# Substitutions at the interface of a minibinder with a bacterial DUF433 protein

The binding site on this bacterial DUF433 domain-containing protein posed a problem of mixed chemistry. Aromatic side chains lay among arginines, glutamines and acidic residues, so a binder had to cover nonpolar surface while leaving the neighbouring polar groups with partners or access to water. All structures and binding outcomes described here were computed rather than measured.

Target sequence: MEIQDYFDFLASDDIRIKGSRIGIESVLYEYIYRARAPEEITQQFDTITLEQVHATILYYLHNKEEVSAYLADWLEFCRQQREEQKQNPSPARQRFRQLKAEAALER

Starting sequence of the 67-residue, three-helix minibinder: QEMTVKERQMAQVIRDKIEERSKEKDPDKKRKIKVQILMLIEDLFAAPELSEEQIREKNRLLNALYR

This is the structural model for those sequences.
């Protein structure tokens, strides 16, 4: 069994843990930037196993250039979306902000 | 600690957005909506210490998001 067998490579920007809808970027963000232990990540995502989380981390460590570029592209996409929502908030973002402001006043 | 009424209403906004995403057929739009949902979840559960109920709700929302 090769490490690549843990994943579905659907597109250059879409690598998912096999048998789940979870992209490797979700696991790697928690591991790298949130400093979550593999066990904590497994508890957060109920459709993947500790083995699959470790496989994702090993895949990253073994293929750092390619996976770092994949992750950087995802993070840049997220940054662009944050800026877009700041400038042109969706109705959901507007409603969410309203509720959050109302909750703050009720304290 | 239980989630407040306002927090439950905010979670419902997130659930409605997840449903909207499930009906979207354009992969590029689905990807944008996914990030919008992730941002809302982060904002709702931004506190450094979450109750057991908040952790369970965060996980339910994240697991509902998967396409």
């Amino acid at each position: 069994m090769e490490i690549q067998d843990y994943f579905d490579f659907l597109a250059s920007d879409d690598i998912r843990i096999k048998g789940s809808r979870i992209g490797i970027e979700s696991v790697l963000y928690e591991y790298i930037y949130r400093a979550r232990a593999p066990e904590e990540i497994t508890q957060q995502f109920d459709t993947i196993t500790l083995e699959q989380v470790h496989a994702t981390i090993l895949y990253y460590l073994h293929n750092k250039e390619e996976v770092s570029a994949y992750l950087a592209d995802w993070l840049e996409f997220c940054r662009q979306q944050r800026e877009e929502q700041k400038q042109n908030p969706s109705p959901a973002r507007q409603r969410f902000r309203q509720l959050k402001a109302e909750a703050a006043l009720e304290r | 600690q239980e989630m407040t009424v306002k927090e439950r209403q905010m979670a419902q906004v997130i659930r409605d957005k997840i449903e909207e995403r499930s009906k979207e057929k354009d992969p590029d739009k689905k990807r944008k909506i996914k990030v919008q949902i992730l941002m809302l979840i982060e904002d709702l559960f931004a506190a450094p210490e979450l109750s057991e109920e908040q952790i369970r709700e965060k996980n339910r929302l994240l697991n509902a998001l998967y396409r």

Each variant was made from, and compared with, the current lead, which at first was the starting design. All substitutions were in the binder.

## Helices 1 and 2 and the target's aromatic surfaces

Variant 1 combined M10Y, D43I and R67Q. In helix 1, M10 had rested against target F96, L99 and K100. In helix 2, D43 had formed a salt bridge with target R93 and touched F96, while the backbone of the terminal R67 had hydrogen-bonded to target R21. By prediction, this variant should bind far less tightly than the current lead. It could not be placed reliably on the target. Crowding at position 10 and loss of the acid at 43 were plausible but untested causes.

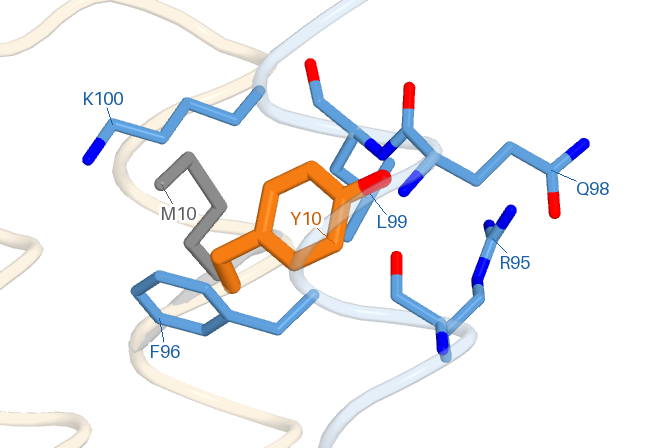
M10Y is shown with the variant laid onto the earlier design's pose, with the old side chain in gray, the new one in orange and target R95, F96, Q98, L99 and K100 in blue. Throughout, dashed lines are the polar contacts of just the one model drawn; the text follows the consensus of the predictions, so the two can differ.

Variant 2 carried V35A alone, shortening a helix 2 residue that had contacted target W74, F77, C78 and Q81. The substitution appeared to improve predicted binding, and the variant became the current lead. A35 kept these neighbours except W74, and binder R31 gained a salt bridge with target D13. The methyl group probably let the helix settle more comfortably than the branched valine had, and alanine also generally favors helices.

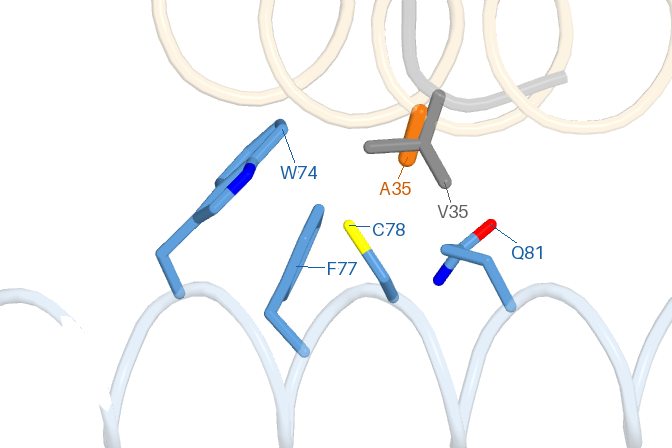
V35A is shown beside target W74, F77, C78 and Q81.

Variant 3 introduced K17R, D28E, M39Q and Y66N. K17 had grazed target S90 and A92, and D28 had no persistent contact. M39 had lain against target R82, Q85 and R93, while Y66 in helix 3 had contacted target R21, I22 and F45 and hydrogen-bonded to S26. When binding was computed, the variant bound more strongly than the current lead, which it replaced. Q39 hydrogen-bonded to the backbone of target C78 and R82, R17 rested on target A92, N66 retained only target I22, and E28 stayed clear. The amide at 39 may have outweighed the contacts lost at 66, although no substitution was isolated.

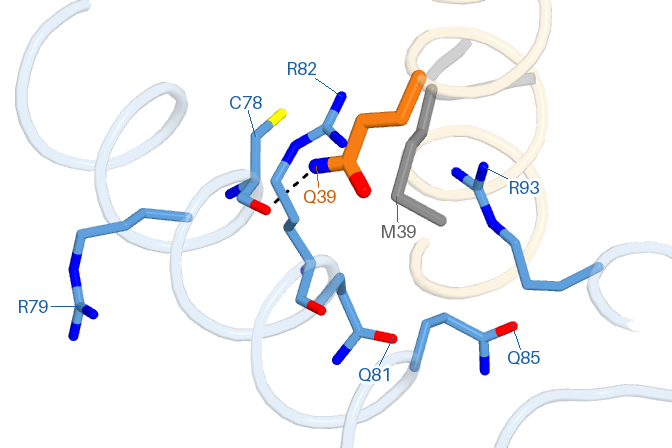
M39Q is shown among target C78, Q81, R82, Q85 and R93.

## The middle of helix 2 and the end of helix 3

Variant 4 combined Q39N with the reversions E28D and N66Y. Q39 had bonded to the backbone of target C78 and R82, N66 had touched target I22, and E28 had lacked a partner. Modelled binding after these substitutions remained comparable, and the current lead was kept. N39 still bonded to the target C78 backbone and used its own backbone to bond to R82. Y66 recovered target F45 and S26. The changes were either individually minor or offset one another.

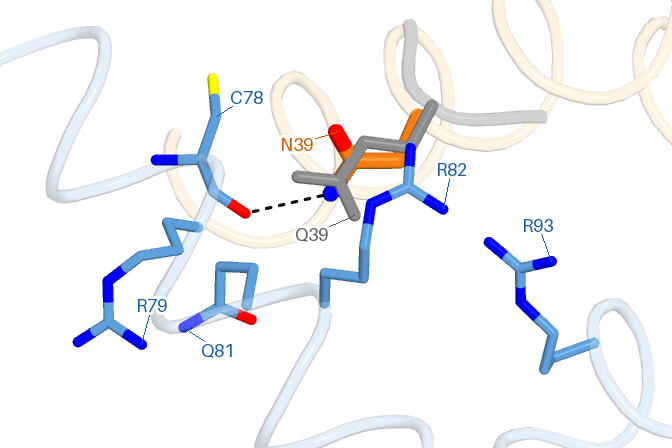
Q39N is shown with target C78, R79, Q81, R82 and R93.

Variant 5 made Q39N and N66Y again, altering the same contacts, but kept E28 and added E2P in the N-terminal loop, where E2 had no regular target partner. This variant was expected to bind more tightly than the current lead and was carried forward. N39 and Y66 behaved as in variant 4, and P2 did not engage the target. The two variants differed only at positions 2 and 28, so direct contacts did not explain their different outcomes. An effect on the binder's own conformation was possible.

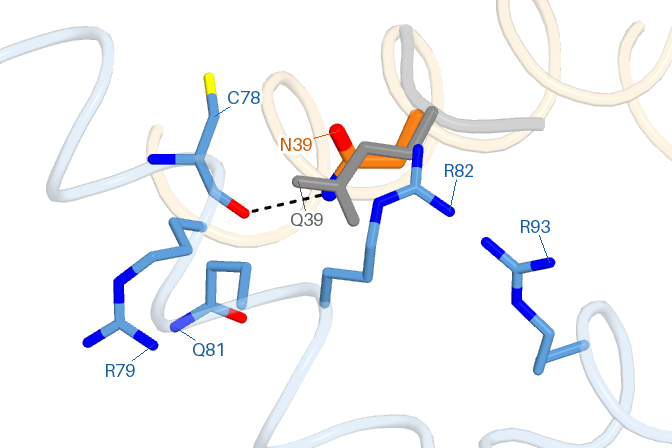
Q39N in variant 5 is shown beside target C78, R79, Q81, R82 and R93.

Variant 6 carried R31H, N39W and R67E. R31 had paired with target D13 and lain against W74 and F77, N39 had bonded to target C78 and R82, and R67 had made its backbone bond to target R21. Together the substitutions appeared to impair predicted binding. H31 kept the aromatic contacts but lost the salt bridge. W39 spread across target R82, Q85, K86 and R93 without the former hydrogen bonds, and E67 only skimmed target R21. The added bulk apparently did not compensate for the lost polar interactions.

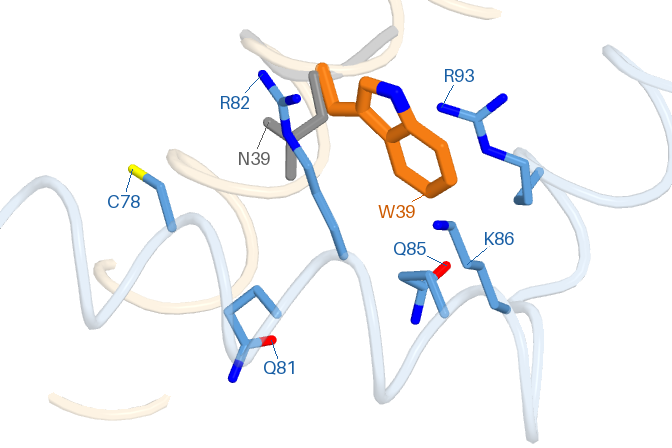
N39W is shown with target C78, R82, Q85, K86 and R93.

Variant 7 combined K32G, Q36L, D43E and R67A. K32 had leaned on target F77 and Q81, and Q36 had hydrogen-bonded to target Q81 and touched Q85. D43 had bridged target R82 and R93, and R67 had bonded to target R21. In the calculation, the variant bound less strongly than the current lead. G32 made little contact, L36 could not keep the hydrogen bond, and E43 exchanged target R82 for K100, although A67 preserved the backbone bond. Binder N39 also shifted its bonding from target C78 and R82 to R93, suggesting a disturbed fit along helix 2.

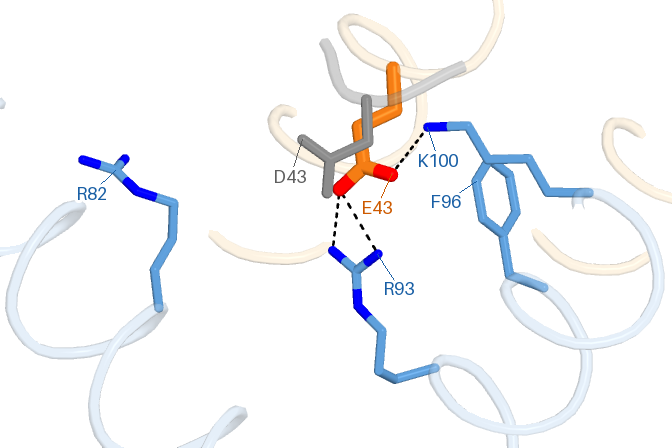
D43E is shown among target R82, R93, F96 and K100.

Variant 8 carried only R67E, at the residue whose backbone had bonded to target R21. Predicted binding deteriorated after this charge reversal. The backbone bond persisted, so the contacts did not account for the loss. A longer-range electrostatic effect was one possibility.

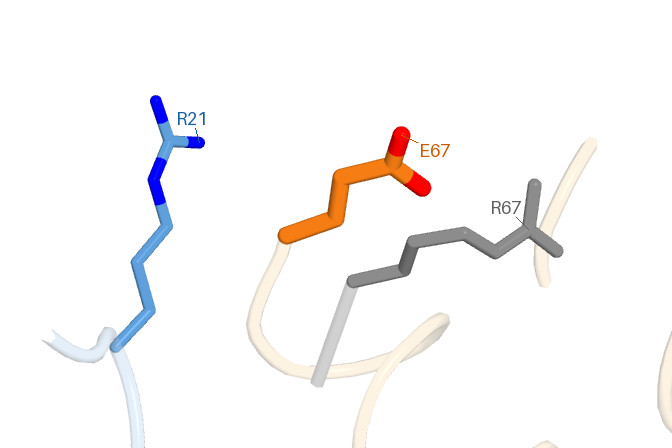
R67E is shown next to target R21.

Variant 9 introduced K32S, N39Q, E42K and R67A. E42 had hydrogen-bonded to target Y29 and formed a salt bridge with R82. K32 had contacted target F77 and Q81, N39 target C78 and R82, and R67 target R21. The variant was predicted to bind less tightly than the current lead. S32 and K42 scarcely reached the target, Q39 touched target R82 without hydrogen bonding, and A67 disengaged. Placing lysine near a target arginine probably contributed, though its effect could not be separated from the others.

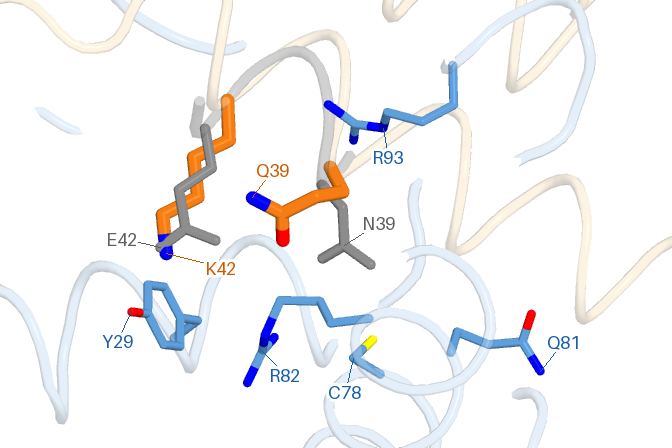
N39Q and E42K are shown with target Y29, C78, Q81, R82 and R93.

Variant 10 combined K32R, N63I and R67T. In helix 3, N63 had hydrogen-bonded to the backbone of target Q44 and D46. K32 had rested on target F77 and Q81, and R67 had bonded to target R21. These substitutions appeared to impair modelled binding. R32 kept the lysine's neighbours, but I63 touched only target T47, and T67 made marginal contact with target R21. Binder L62 and Y66 lost target Q44 and F45, respectively, suggesting that the asparagine's bonds had helped position helix 3.

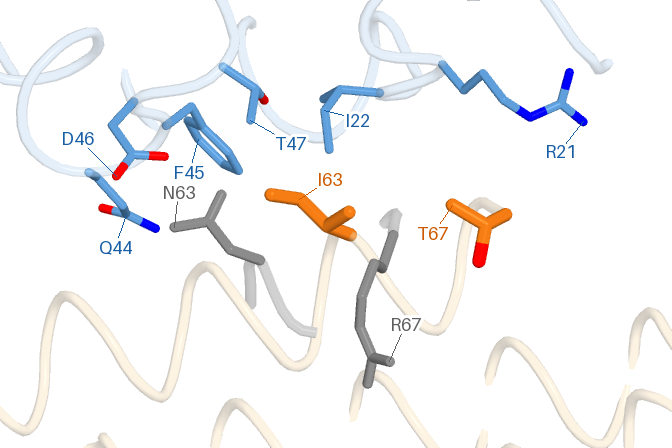
N63I and R67T are shown beside target R21, Q44, F45, D46 and T47.

## Helices 1 and 2 along the target's C-terminal helices

Variant 11 carried K6Y, K32E, A35E and D43N. K6 had formed salt bridges with target E102 and E106, as had D43 with target R82 and R93. K32 and A35 had both contacted target F77 and Q81, with A35 also meeting C78. When binding was computed, the variant bound far less strongly than the current lead. No dependable arrangement of the complex emerged. Removing paired charges while forcing a carboxylate into the close-packed position 35 offered a plausible explanation.

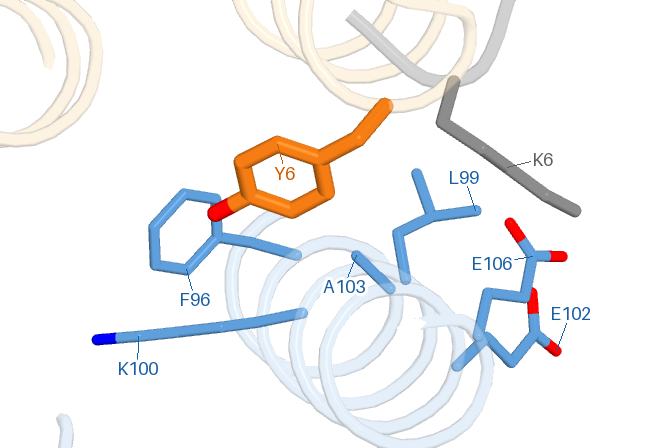
K6Y is shown with target L99, E102, A103 and E106.

Variant 12 combined R17Y, R21M, P27E and I55K. R17 had touched target A92, whereas binder R21, P27 and I55 had no lasting contact with the target. Predicted binding deteriorated after these substitutions. Y17 still met target A92 and the other new residues stayed off the interface, but binder R31 lost its packing against target D13. The substituted residues' contacts gave no explanation, leaving an indirect effect on the binder's shape as a possibility.

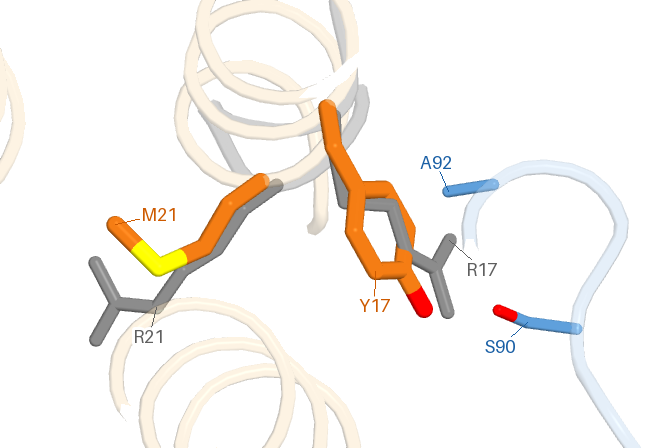
Binder substitutions R17Y and R21M are shown with target S90 and A92.

Variant 13 introduced K32T, A35N and D43E along helix 2. K32 and A35 had shared the surface around target F77 and Q81, and D43 had paired with target R82 and R93. By prediction, this variant should bind far less tightly than the current lead. N35 gained a hydrogen bond to target W74, but T32 lost target F77 and binder R31 no longer lay against target D13 or W74. E43 again traded target R82 for K100. The larger residues at 35 and 43 may have displaced the helix, at a cost that the new bond did not repay.

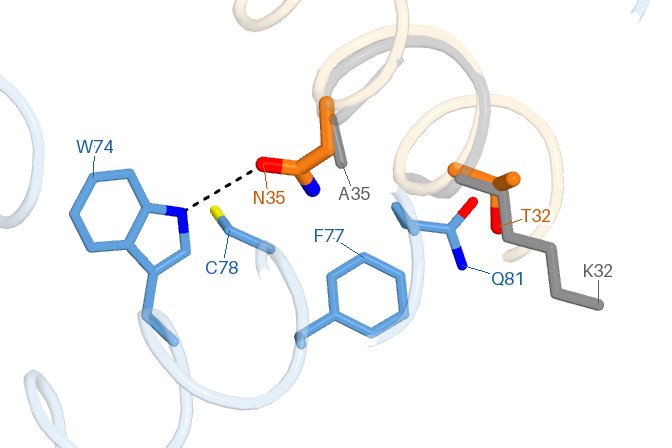
A35N and K32T are shown beside target W74, F77, C78 and Q81.

Variant 14 carried Q9E, Q12E and D26S. Q9 had lain against target L99, while Q12 and D26 had no consistent partners. The substitutions appeared to have essentially no effect on predicted binding and were not retained. E9 kept target L99 and added a salt bridge with R95, and E12 and S26 remained unengaged. Binder K6 lost its bridge to target E106 and K32 its contact with target F77, which may have cancelled any gain.

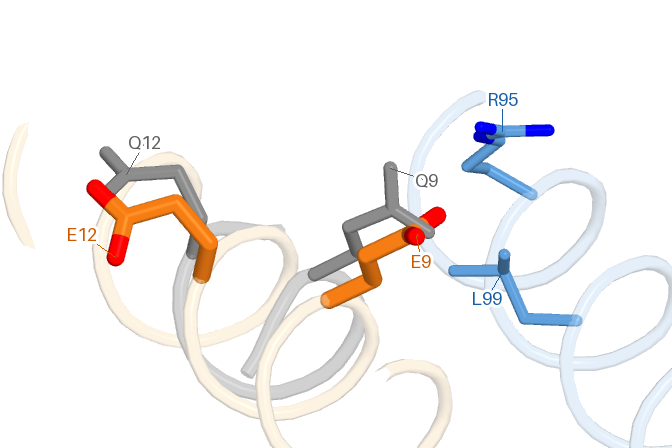
Q9E and Q12E are shown with target R95 and L99.

Variant 15 combined V13L, A35G and L40E. V13 had contacted target A92 and R95, A35 target F77, C78 and Q81, and L40 target R93 and F96. In the model, the variant bound far less strongly than the current lead. L13 moved from target A92 toward F96, G35 gave up nearly all packing, and binder L44 lost target F96. E40 formed a salt bridge with target R93 but placed a charge against the F96 ring. That mismatch and a gap at position 35 were both likely penalties.

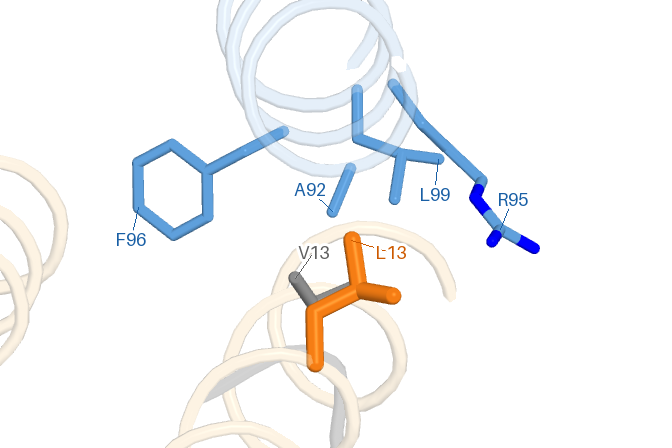
V13L is shown among target A92, R95, F96 and L99.

## Helix 3 and the rim of the interface

Variant 16 introduced E42D, N59F and Y66N. E42 had engaged target Y29 and R82, N59 had touched target Q44, and Y66 had covered target I22 and F45 while bonding to S26. Computed binding deteriorated after these substitutions. F59 reached target E30, Q44 and F45, but D42 seemed too short to hold the glutamate's partners, and N66 kept only target I22. Because Y66N had also occurred in the improved variant 3, it could not be assumed to be the cause.

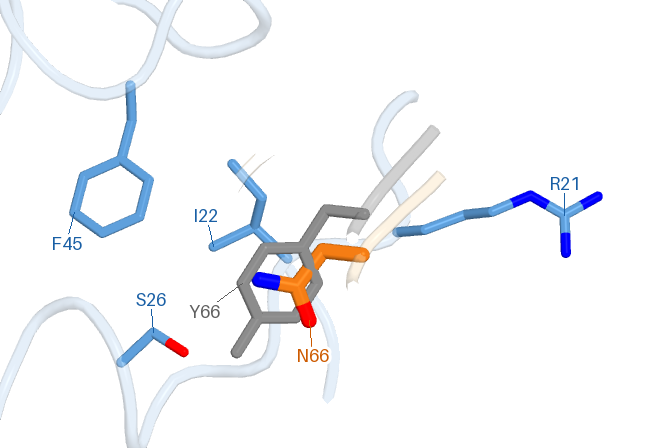
Y66N is shown beside target R21, I22, S26 and F45.

Variant 17 carried R17Y alone, at the helix 1 residue that had rested on target A92. It was expected to bind about as well as the current lead, which stayed in place. Y17 kept the same contact, which apparently did not require a charge. The loss in variant 12 therefore probably involved its other substitutions.

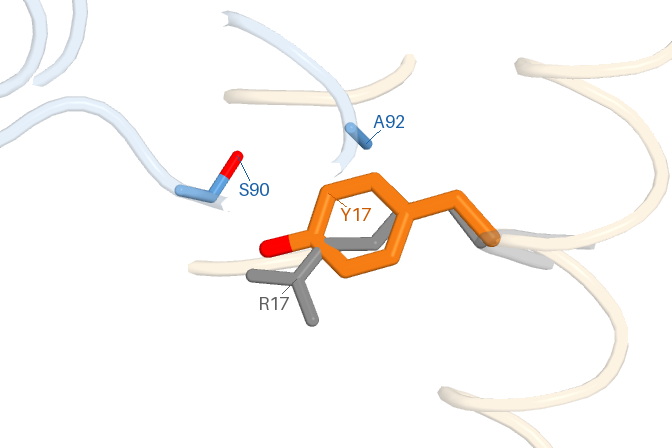
R17Y is shown with target S90 and A92.

## The interface as a whole

Variant 5 ranked highest overall, with far better predicted binding than the starting design and a confidently modelled interface. It differed from the start by E2P, K17R, D28E, V35A and M39N.

Final sequence: QPMTVKERQMAQVIRDRIEERSKEKDPEKKRKIKAQILNLIEDLFAAPELSEEQIREKNRLLNALYR

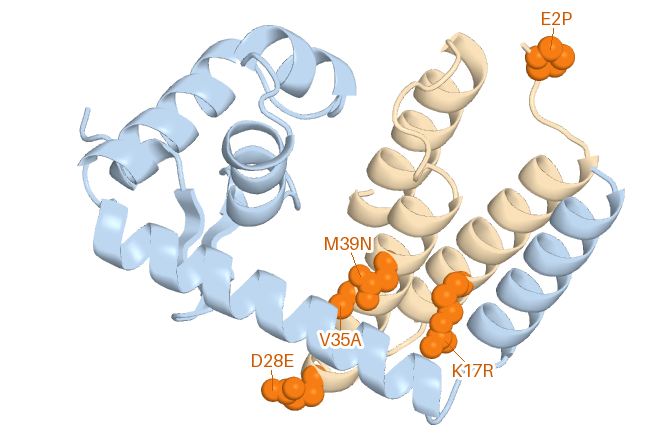
The whole final complex is shown with the target in pale blue, the binder in pale orange and the side chains that differ from the start as orange spheres.

The predictions favored a closely seated helix 2. The clearest preference was for alanine at binder position 35, facing target F77, C78 and Q81. Valine was poorer, and combinations containing glycine, asparagine or glutamate there were far poorer. The leading designs had an amide at 39 for the target C78 backbone, and long basic side chains at 31 and 32 over target F77, with R31 also reaching target D13. They kept glutamate at 42 for target Y29 and R82, and aspartate at 43 for target R82 and R93.

Around this core, the favored design covered target F96 with the nonpolar M10, L40 and L44, and paired K6 with target E102 and E106. Its helix 3 offered N63 to the backbone of target Q44 and D46, and Y66 to target I22 and F45, although tyrosine was not shown to be essential. Binder position 17 accepted arginine or tyrosine. The predictions disfavored glutamate at 67 and, on the less certain evidence of combined substitutions, a charge at 40, a bulky aromatic at 39, a very small residue at 32, and changes to the length or charge of the acids at 42 and 43.